# Engineering an antibody Fv against RimM

The target is the PRC barrel domain of ribosome maturation factor RimM from Psychrobacter sp.

Target sequence: EDEYYWSDLVGLSVINKQDECLGTVKELFETGAHPIMKVVPSQDSIDDEPRMIPWHKQTVDVVDLAAGRMVVDWERDF

Starting Fv, numbered sequentially along each chain: VH: QVQLVQSGAEVKKPGASVKVSCKASGYSFAYHPMHWVRQAPGQGLEWMGYIYAYFDDIKYNEKFKGKATMTSDTSASTAYMELSSLRSDDTAVYYCARPGRSSLALHYWGQGTTVTVSS VL: DIVMTQSPSTLSASVGDRVTITCKASQSISSHLAWYQQKPGKAPKLLISDATSLESGVPSRFSGSGSGTEFTLTISSLQPDDFATYFCQQYYTFPFTFGQGTKLEIK

Structure prediction before any mutation:
């Protein structure tokens, strides 16, 4: 119900609460604690740095599959 | 600049405890896990666990469960590791370390805290 | 636990040599492997992450290769600053584990 298939998340644009594009979800993987999203730079992203962003309800605010994006509580220099 | 500064060397007797601190600066402390790694004299590196304040998440290597207790004080940007019931084989350098942004590999390291347990 | 086995344990080499250090995992770790350099009395320094990605500020003579269970660290032309102990580490699953180390000594 409140779960997403990982395949649905791959390709989504990741926007932070400062309206900055951090990139696109390339893959998810497990480390044992929480799944981690590997977010890679895209044409609209604010820089060329890949990021490891936790897939967790405290971090992920909104997932909008129809719009192809998600909103995360994650600052650009984290 | 990310910086991890650990407390000074400790000399303890068997049975005592010690609390090592790791003060972080240059980043948002709660949003990155702080790992602890030990190195016994002349030996390799052993991962002890991490504390991730943002998630209230603590993970111990089973080898150190009951020996090590990890805590943190987010308002002070400081991670702590307490070792209890010290034995001579707890003699080691203890490092705090934090992943970089792009992987879970440990990019930032404290200078190490030498704990010596002598009879 | 995933056992990381390095070879050789000690390697003697001269400045200018090409050296290779091998790390084998007891099961697949995909590409979630790091290489560290450590000098006496110092904390480890991250050289390579994700098996092949060179960390910022690390000289280009260092390179990493491999995936799955076998990984290699190569120094293309050994410099005096490179004599140190090298560790591999997996971060694929908990507990994270290190190889036993390879001491690179001057010949």
């Amino acid at each position: 119900e409140d779960e997403y298939y990982w395949s649905d998340l791959v390709g989504l644009s990741v926007i932070n609460k400062q309206d900055e594009c951090l990139g696109t979800v390339k893959e998810l993987f497990e480390t044992g604690a929480h799944p981690i999203m590997k977010v890679v730079p895209s044409q609209d992203s604010i820089d060329d740095e890949p990021r490891m962003i936790p897939w967790h309800k405290q971090t992920v605010d909104v997932v909008d599959l129809a719009a192809g994006r998600m909103v995360v509580d994650w600052e650009r220099d984290f | 600049q990310v910086q991890l500064v650990q407390s000074g060397a400790e000399v303890k007797k068997p049975g005592a405890s010690v609390k090592v601190s790791c003060k972080a600066s240059g980043y948002s402390f709660a949003y990155h896990p702080m790992h602890w790694v030990r190195q016994a004299p002349g030996q390799g590196l052993e991962w002890m666990g991490y504390i991730y304040a943002y998630f209230d998440d603590i993970k111990y290597n089973e080898k150190f469960k009951g020996k090590a207790t990890m805590t943190s004080d987010t308002s002070a940007s400081t991670a702590y590791m307490e070792l209890s019931s010290l034995r001579s084989d707890d003699t080691a350098v203890y490092y705090c370390a934090r992943p970089g942004r792009s992987s879970l590999a440990l990019h930032y390291w404290g200078q190490g805290t030498t704990v010596t347990v002598s009879s | 636990d995933i056992v990381m086995t390095q070879s050789p344990s000690t390697l003697s080499a001269s400045v200018g040599d090409r050296v290779t250090i091998t790390c084998k995992a007891s099961q697949s770790i995909s590409s979630h492997l790091a290489w560290y350099q450590q000098k006496p009395g110092k904390a480890p320094k991250l050289l390579i992450s994700d098996a092949t990605s060179l960390e910022s500020g690390v000289p280009s003579r260092f390179s990493g290769s491999g995936s799955g269970t076998e990984f290699t660290l190569t120094i293309s032309s050994l410099q005096p600053d490179d004599f140190a102990t090298y560790f591999c580490q997996q971060y694929y699953t908990f507990p994270f584990t290190f190889g036993q180390g390879t001491k690179l000594e001057i010949k």

All structures and outcomes here are computed predictions, not assay measurements.

## Mutant 1

Heavy-chain Ser28Leu and Phe55Asn replace a serine touching target Phe78 and a ring resting on target His34, Pro54 and His56. Predicted stability is about the same, so the starting design remains the current lead.

Leu28 also reaches target Asp77, while Asn55 only grazes the surface. New hydrogen bonds from heavy-chain Tyr50 may offset those lost by heavy-chain Tyr54 and Arg101.

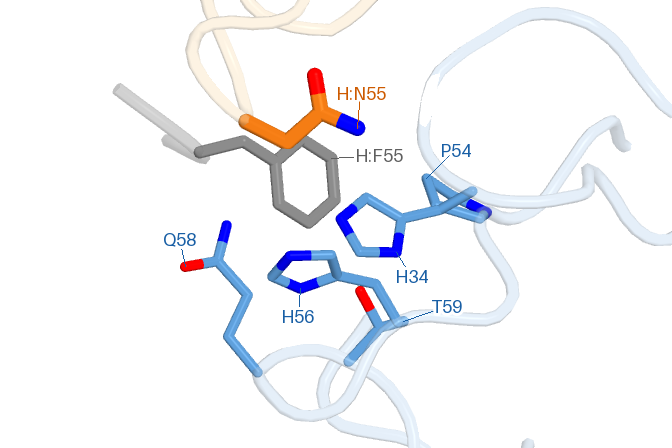
Heavy-chain Phe55Asn (old side chain gray, new orange) near target His34, Pro54 and His56 (blue). Only one of the repeated predictions is pictured each time, with dashes for its possible hydrogen bonds; only those that persist from model to model count as bonds in the text.

## Mutant 2

Heavy-chain Phe55Tyr and Ser103Leu accompany light-chain Phe94Tyr. Phe55 lies on the target's Pro54 patch, Ser103 brushes its Met52, and Phe94 covers its Thr31 and Gly32. The combination is predicted to destabilize the complex and is dropped.

No reliable pose emerges, so contacts cannot explain the loss.

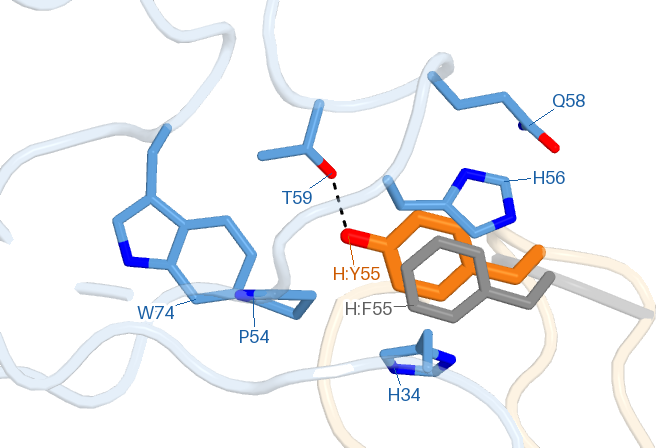
Heavy-chain Phe55Tyr near target His34, Pro54 and His56.

## Mutant 3

The swaps are heavy-chain Tyr31Arg and Arg101Met. Tyr31 touches target Trp74 and Phe78; Arg101 touches target Phe78, bonds backbone to backbone with target Met52, and lies near target Arg51. Together they are predicted to stabilize the complex, and this mutant becomes the current lead.

Arg31 forms a salt bridge and a hydrogen bond with target Asp73. Met101 keeps the backbone bond and fits against target Glu49, Arg51 and Asp77. The gain may reflect the new charge pair, relief of repulsion between arginines, or both.

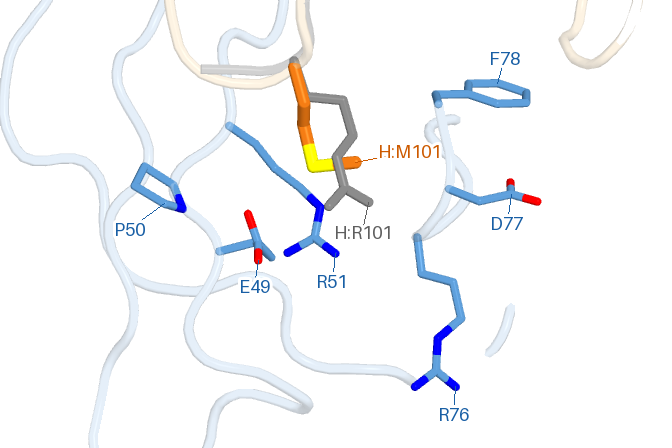
Heavy-chain Arg101Met beside target Glu49, Arg51 and Asp77.

## Mutant 4

Heavy-chain Ser28Pro and Phe55Tyr revisit the contacts with target Phe78 and the Pro54 patch. The modelled complex is about as stable as before, and neither swap is kept.

Pro28 still touches target Phe78. Tyr55 hydrogen-bonds to target Thr59 but loses packing against target His34 and Gln58, perhaps an even trade.

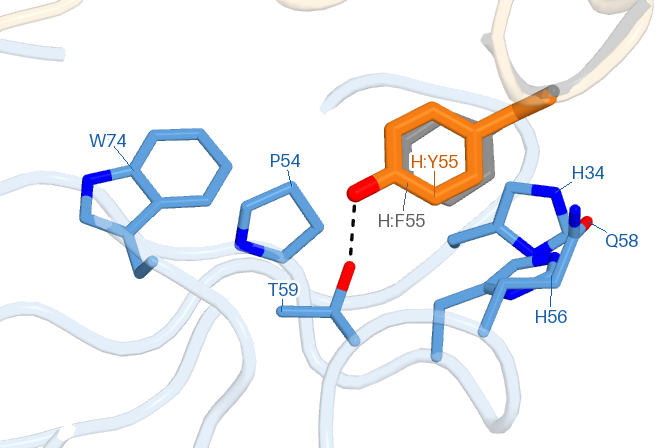
Heavy-chain Phe55Tyr with target Pro54, His56 and Thr59.

## Mutant 5

Heavy-chain Leu104Val shortens a side chain lying against target Phe29 and Thr31. With little predicted change, the current lead stands.

Val104 retains only Phe29, suggesting that this position's contact with Thr31 is dispensable.

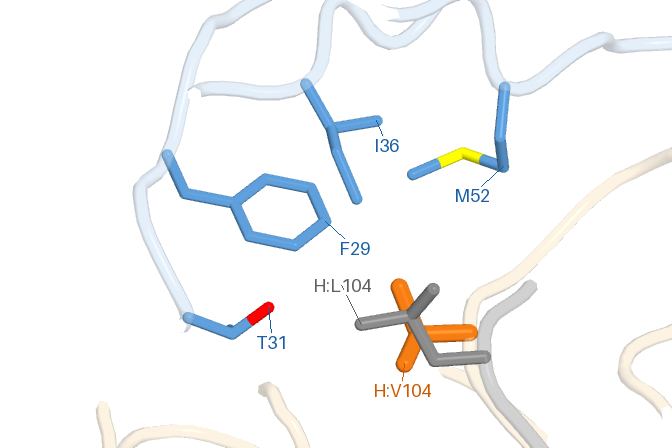
Heavy-chain Leu104Val near target Phe29 and Thr31.

## Mutant 6

Light-chain Tyr91His alters a residue that only skims target Thr31. This single swap is predicted to stabilize the complex and is carried forward.

His91 is just as peripheral, so its own contacts do not explain the gain. The effect may be indirect: heavy-chain Ser102 and light-chain Phe94 gain hydrogen bonds to the target backbone at Pro50 and Thr31, respectively.

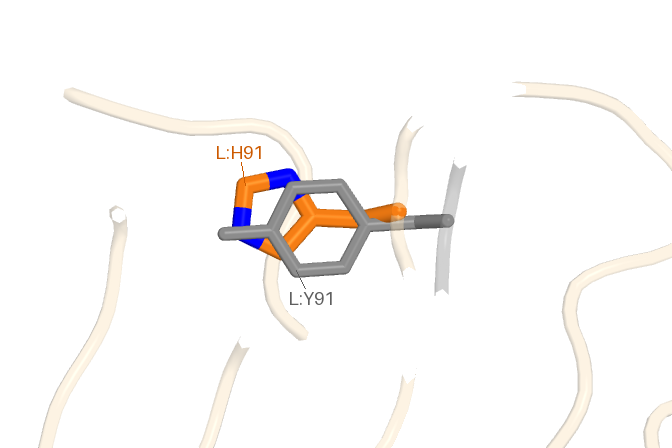
Light-chain Tyr91His, with no target residue near enough to show.

## Mutant 7

Heavy-chain Phe55Lys and Met101Glu replace the ring on the target's Pro54 patch and the methionine against its Glu49, Arg51 and Asp77. The pair is predicted to destabilize the complex severely and is discarded.

The resulting pose is uncertain. Plausibly, target Glu49 and Asp77 repel Glu101, or charged Lys55 suits the ring's site poorly.

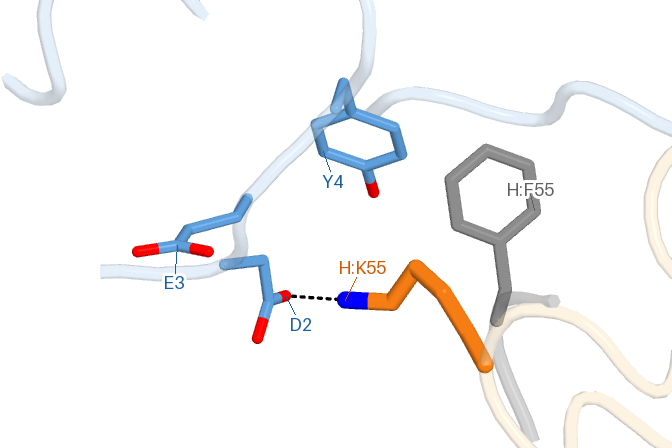
Heavy-chain Phe55Lys, with the old binder overlaid on the new pose, near target Asp2, Glu3 and Tyr4.

## Mutant 8

Heavy-chain Phe55Leu exchanges the ring touching target His34, Pro54, His56 and Gln58 for an aliphatic group. The prediction is essentially neutral, and Phe55 stays.

Leu55 holds all these contacts except Gln58. Other interactions shift, but aromaticity appears unnecessary here.

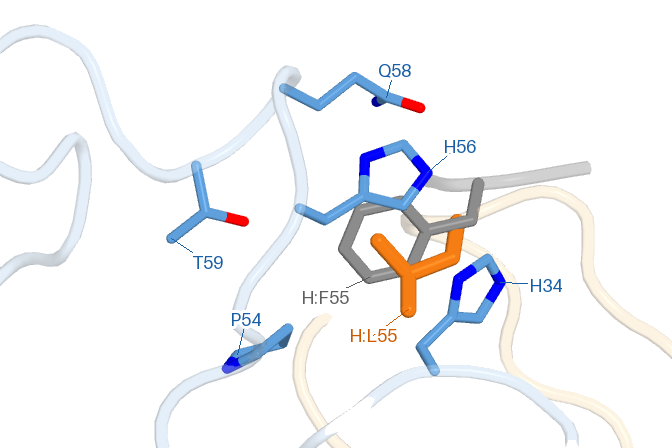
Heavy-chain Phe55Leu beside target His34, Pro54 and His56.

## Mutant 9

Heavy-chain Phe55Tyr, on the target's Pro54 patch, joins light-chain Ser31Asp and His32Arg. Ser31 has no consistent contact, and His32 touches target Phe29. Predicted to stabilize the complex, all three swaps enter the current lead.

Tyr55 preserves the packing and hydrogen-bonds to target Thr59, while Asp31 finds no steady partner. Arg32 keeps Phe29 and forms a salt bridge with target Glu27, despite nearby target Lys38. Since Phe55Tyr brings no gain in its earlier combinations, this bridge is a likely contributor, though it is not isolated.

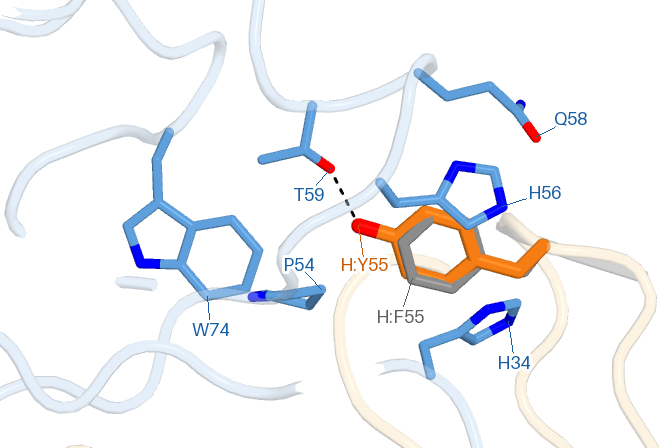
Heavy-chain Phe55Tyr among target Pro54, Gln58 and Thr59.

## Mutant 10

This mutant combines heavy-chain Arg31Lys, Tyr52Met and Met101Arg. Arg31 pairs with target Asp73, Tyr52 grazes target Pro54 and Trp74, and Met101 lies against target Arg51 and its acidic neighbors. A large destabilization is predicted, leaving the current lead unchanged.

Lys31 keeps the salt bridge but loses the hydrogen bond to Asp73's backbone, and Met52 makes no lasting contact. Arg101 bridges to target Glu49, yet heavy-chain Tyr54 loses its bonds to target Gln58. The losses apparently outweigh the new bridge.

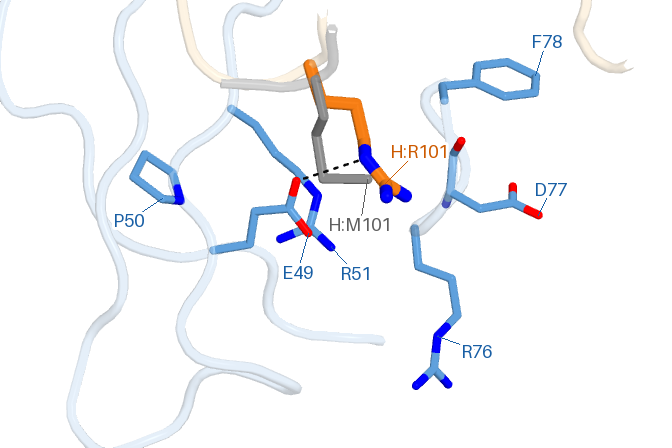
Heavy-chain Met101Arg near target Glu49, Arg51 and Asp77.

## Mutant 11

Heavy-chain Tyr55Asn and Met101Ser shrink the residues covering the target patches around Pro54 and Arg51. They are predicted to destabilize the complex greatly and are rejected.

Asn55 touches only target His56, and Ser101 only target Pro50; heavy-chain Arg31 also releases target Asp73. Asparagine at 55 is tolerated in mutant 1, so losing methionine may matter more.

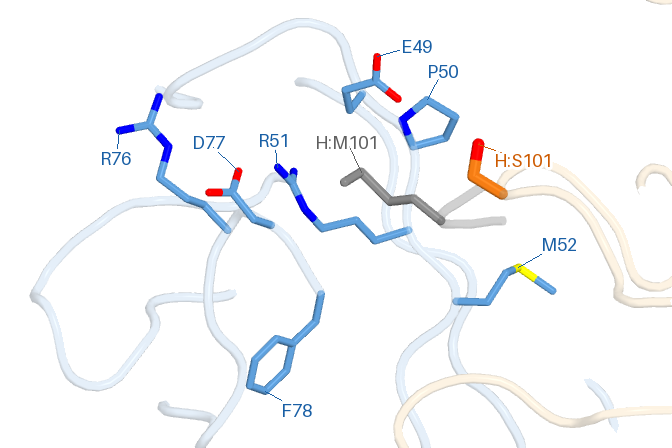
Heavy-chain Met101Ser with target Pro50, Arg51 and Met52.

## Mutant 12

Heavy-chain Asp57Glu comes with light-chain Phe94Leu. Asp57 scarcely reaches target Ala33 and His34, while Phe94 spans target Thr31 to Ala33. These swaps are predicted to stabilize the complex, and both join the current lead.

Glu57 rests against target His34 and hydrogen-bonds to it, probably thanks to its extra methylene. Leu94 retains packing and a backbone bond at target Thr31, which light-chain Phe96 now also touches. Either swap could account for the gain.

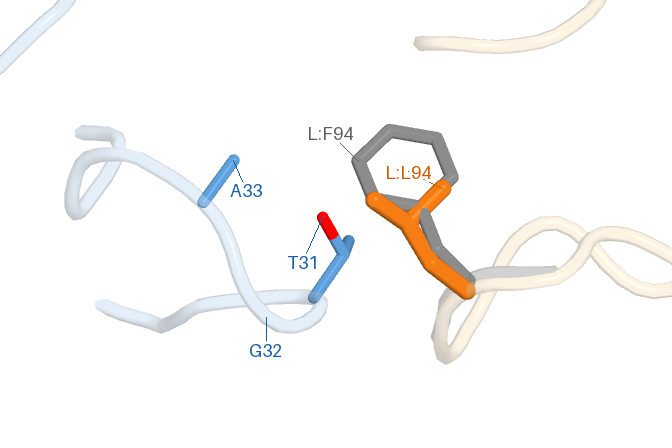
Light-chain Phe94Leu beside target Thr31, Gly32 and Ala33.

## Mutant 13

Heavy-chain Ser102Tyr and light-chain Leu94Asn replace a serine bonded to target Glu49 and Pro50 and the leucine on target Thr31. The prediction is strongly destabilizing, so neither is retained.

Tyr102 contacts target Lys38 and Pro50 without serine's hydrogen bonds. Asn94 bonds to Thr31's backbone but gives up the packing. Bulk at 102 or polarity at 94 may be responsible.

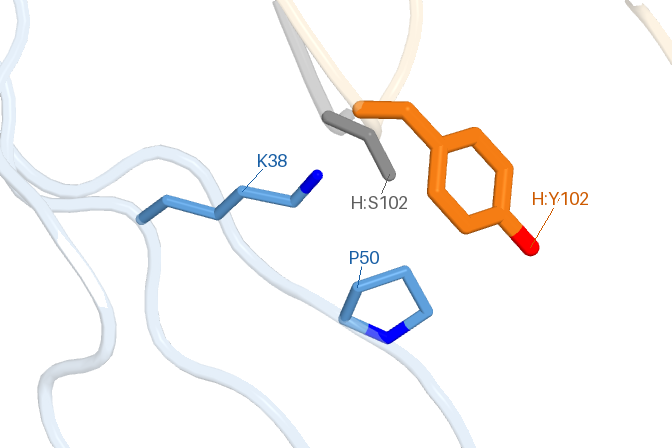
Heavy-chain Ser102Tyr, with the old binder overlaid on the new pose, near target Lys38 and Pro50.

## Mutant 14

Heavy-chain Arg31Tyr and Tyr50Leu accompany light-chain Arg32Lys. The arginines pair with target Asp73 and Glu27, respectively, and Tyr50 brushes target Ala33. The set is predicted to destabilize the complex and is not adopted.

Lys32 preserves its bridge, and Leu50 has no steady contact. Tyr31 touches target Trp74 and Phe78 but forfeits Asp73, a likely cost.

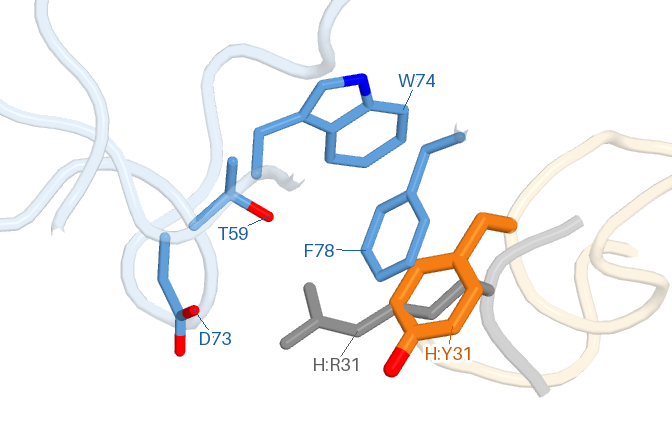
Heavy-chain Arg31Tyr near target Asp73, Trp74 and Phe78.

## What the target wants

Mutant 12 is the best design, with a complex predicted to be far more stable than the starting one. It carries heavy-chain Tyr31Arg, Phe55Tyr, Asp57Glu and Arg101Met, plus light-chain Ser31Asp, His32Arg, Tyr91His and Phe94Leu.

Final sequence: VH: QVQLVQSGAEVKKPGASVKVSCKASGYSFARHPMHWVRQAPGQGLEWMGYIYAYYDEIKYNEKFKGKATMTSDTSASTAYMELSSLRSDDTAVYYCARPGMSSLALHYWGQGTTVTVSS VL: DIVMTQSPSTLSASVGDRVTITCKASQSISDRLAWYQQKPGKAPKLLISDATSLESGVPSRFSGSGSGTEFTLTISSLQPDDFATYFCQQHYTLPFTFGQGTKLEIK

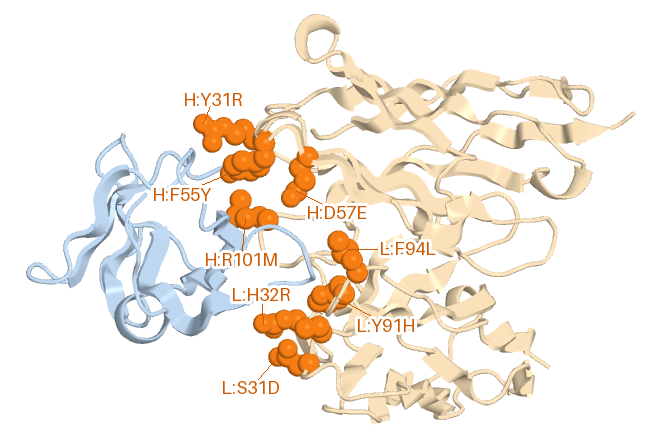
The final complex, with the target pale blue, the binder pale orange and changed side chains as orange spheres.

In the heavy chain, the predictions favor arginine at 31 facing target Asp73, methionine at 101 against target Arg51, and a small hydrogen-bonding residue at 102. They also favor an aromatic residue or leucine at 55 on target Pro54, and glutamate at 57 reaching target His34. In the light chain, they favor a positive charge at 32 near target Glu27, histidine at 91, and hydrophobic packing from 94 onto target Thr31.

The predictions discourage charged or very small residues at heavy-chain 101, bulk at heavy-chain 102, and giving up the bonds to target Asp73. Apart from light-chain His91, every gain comes from combined swaps, so most individual preferences remain inferences.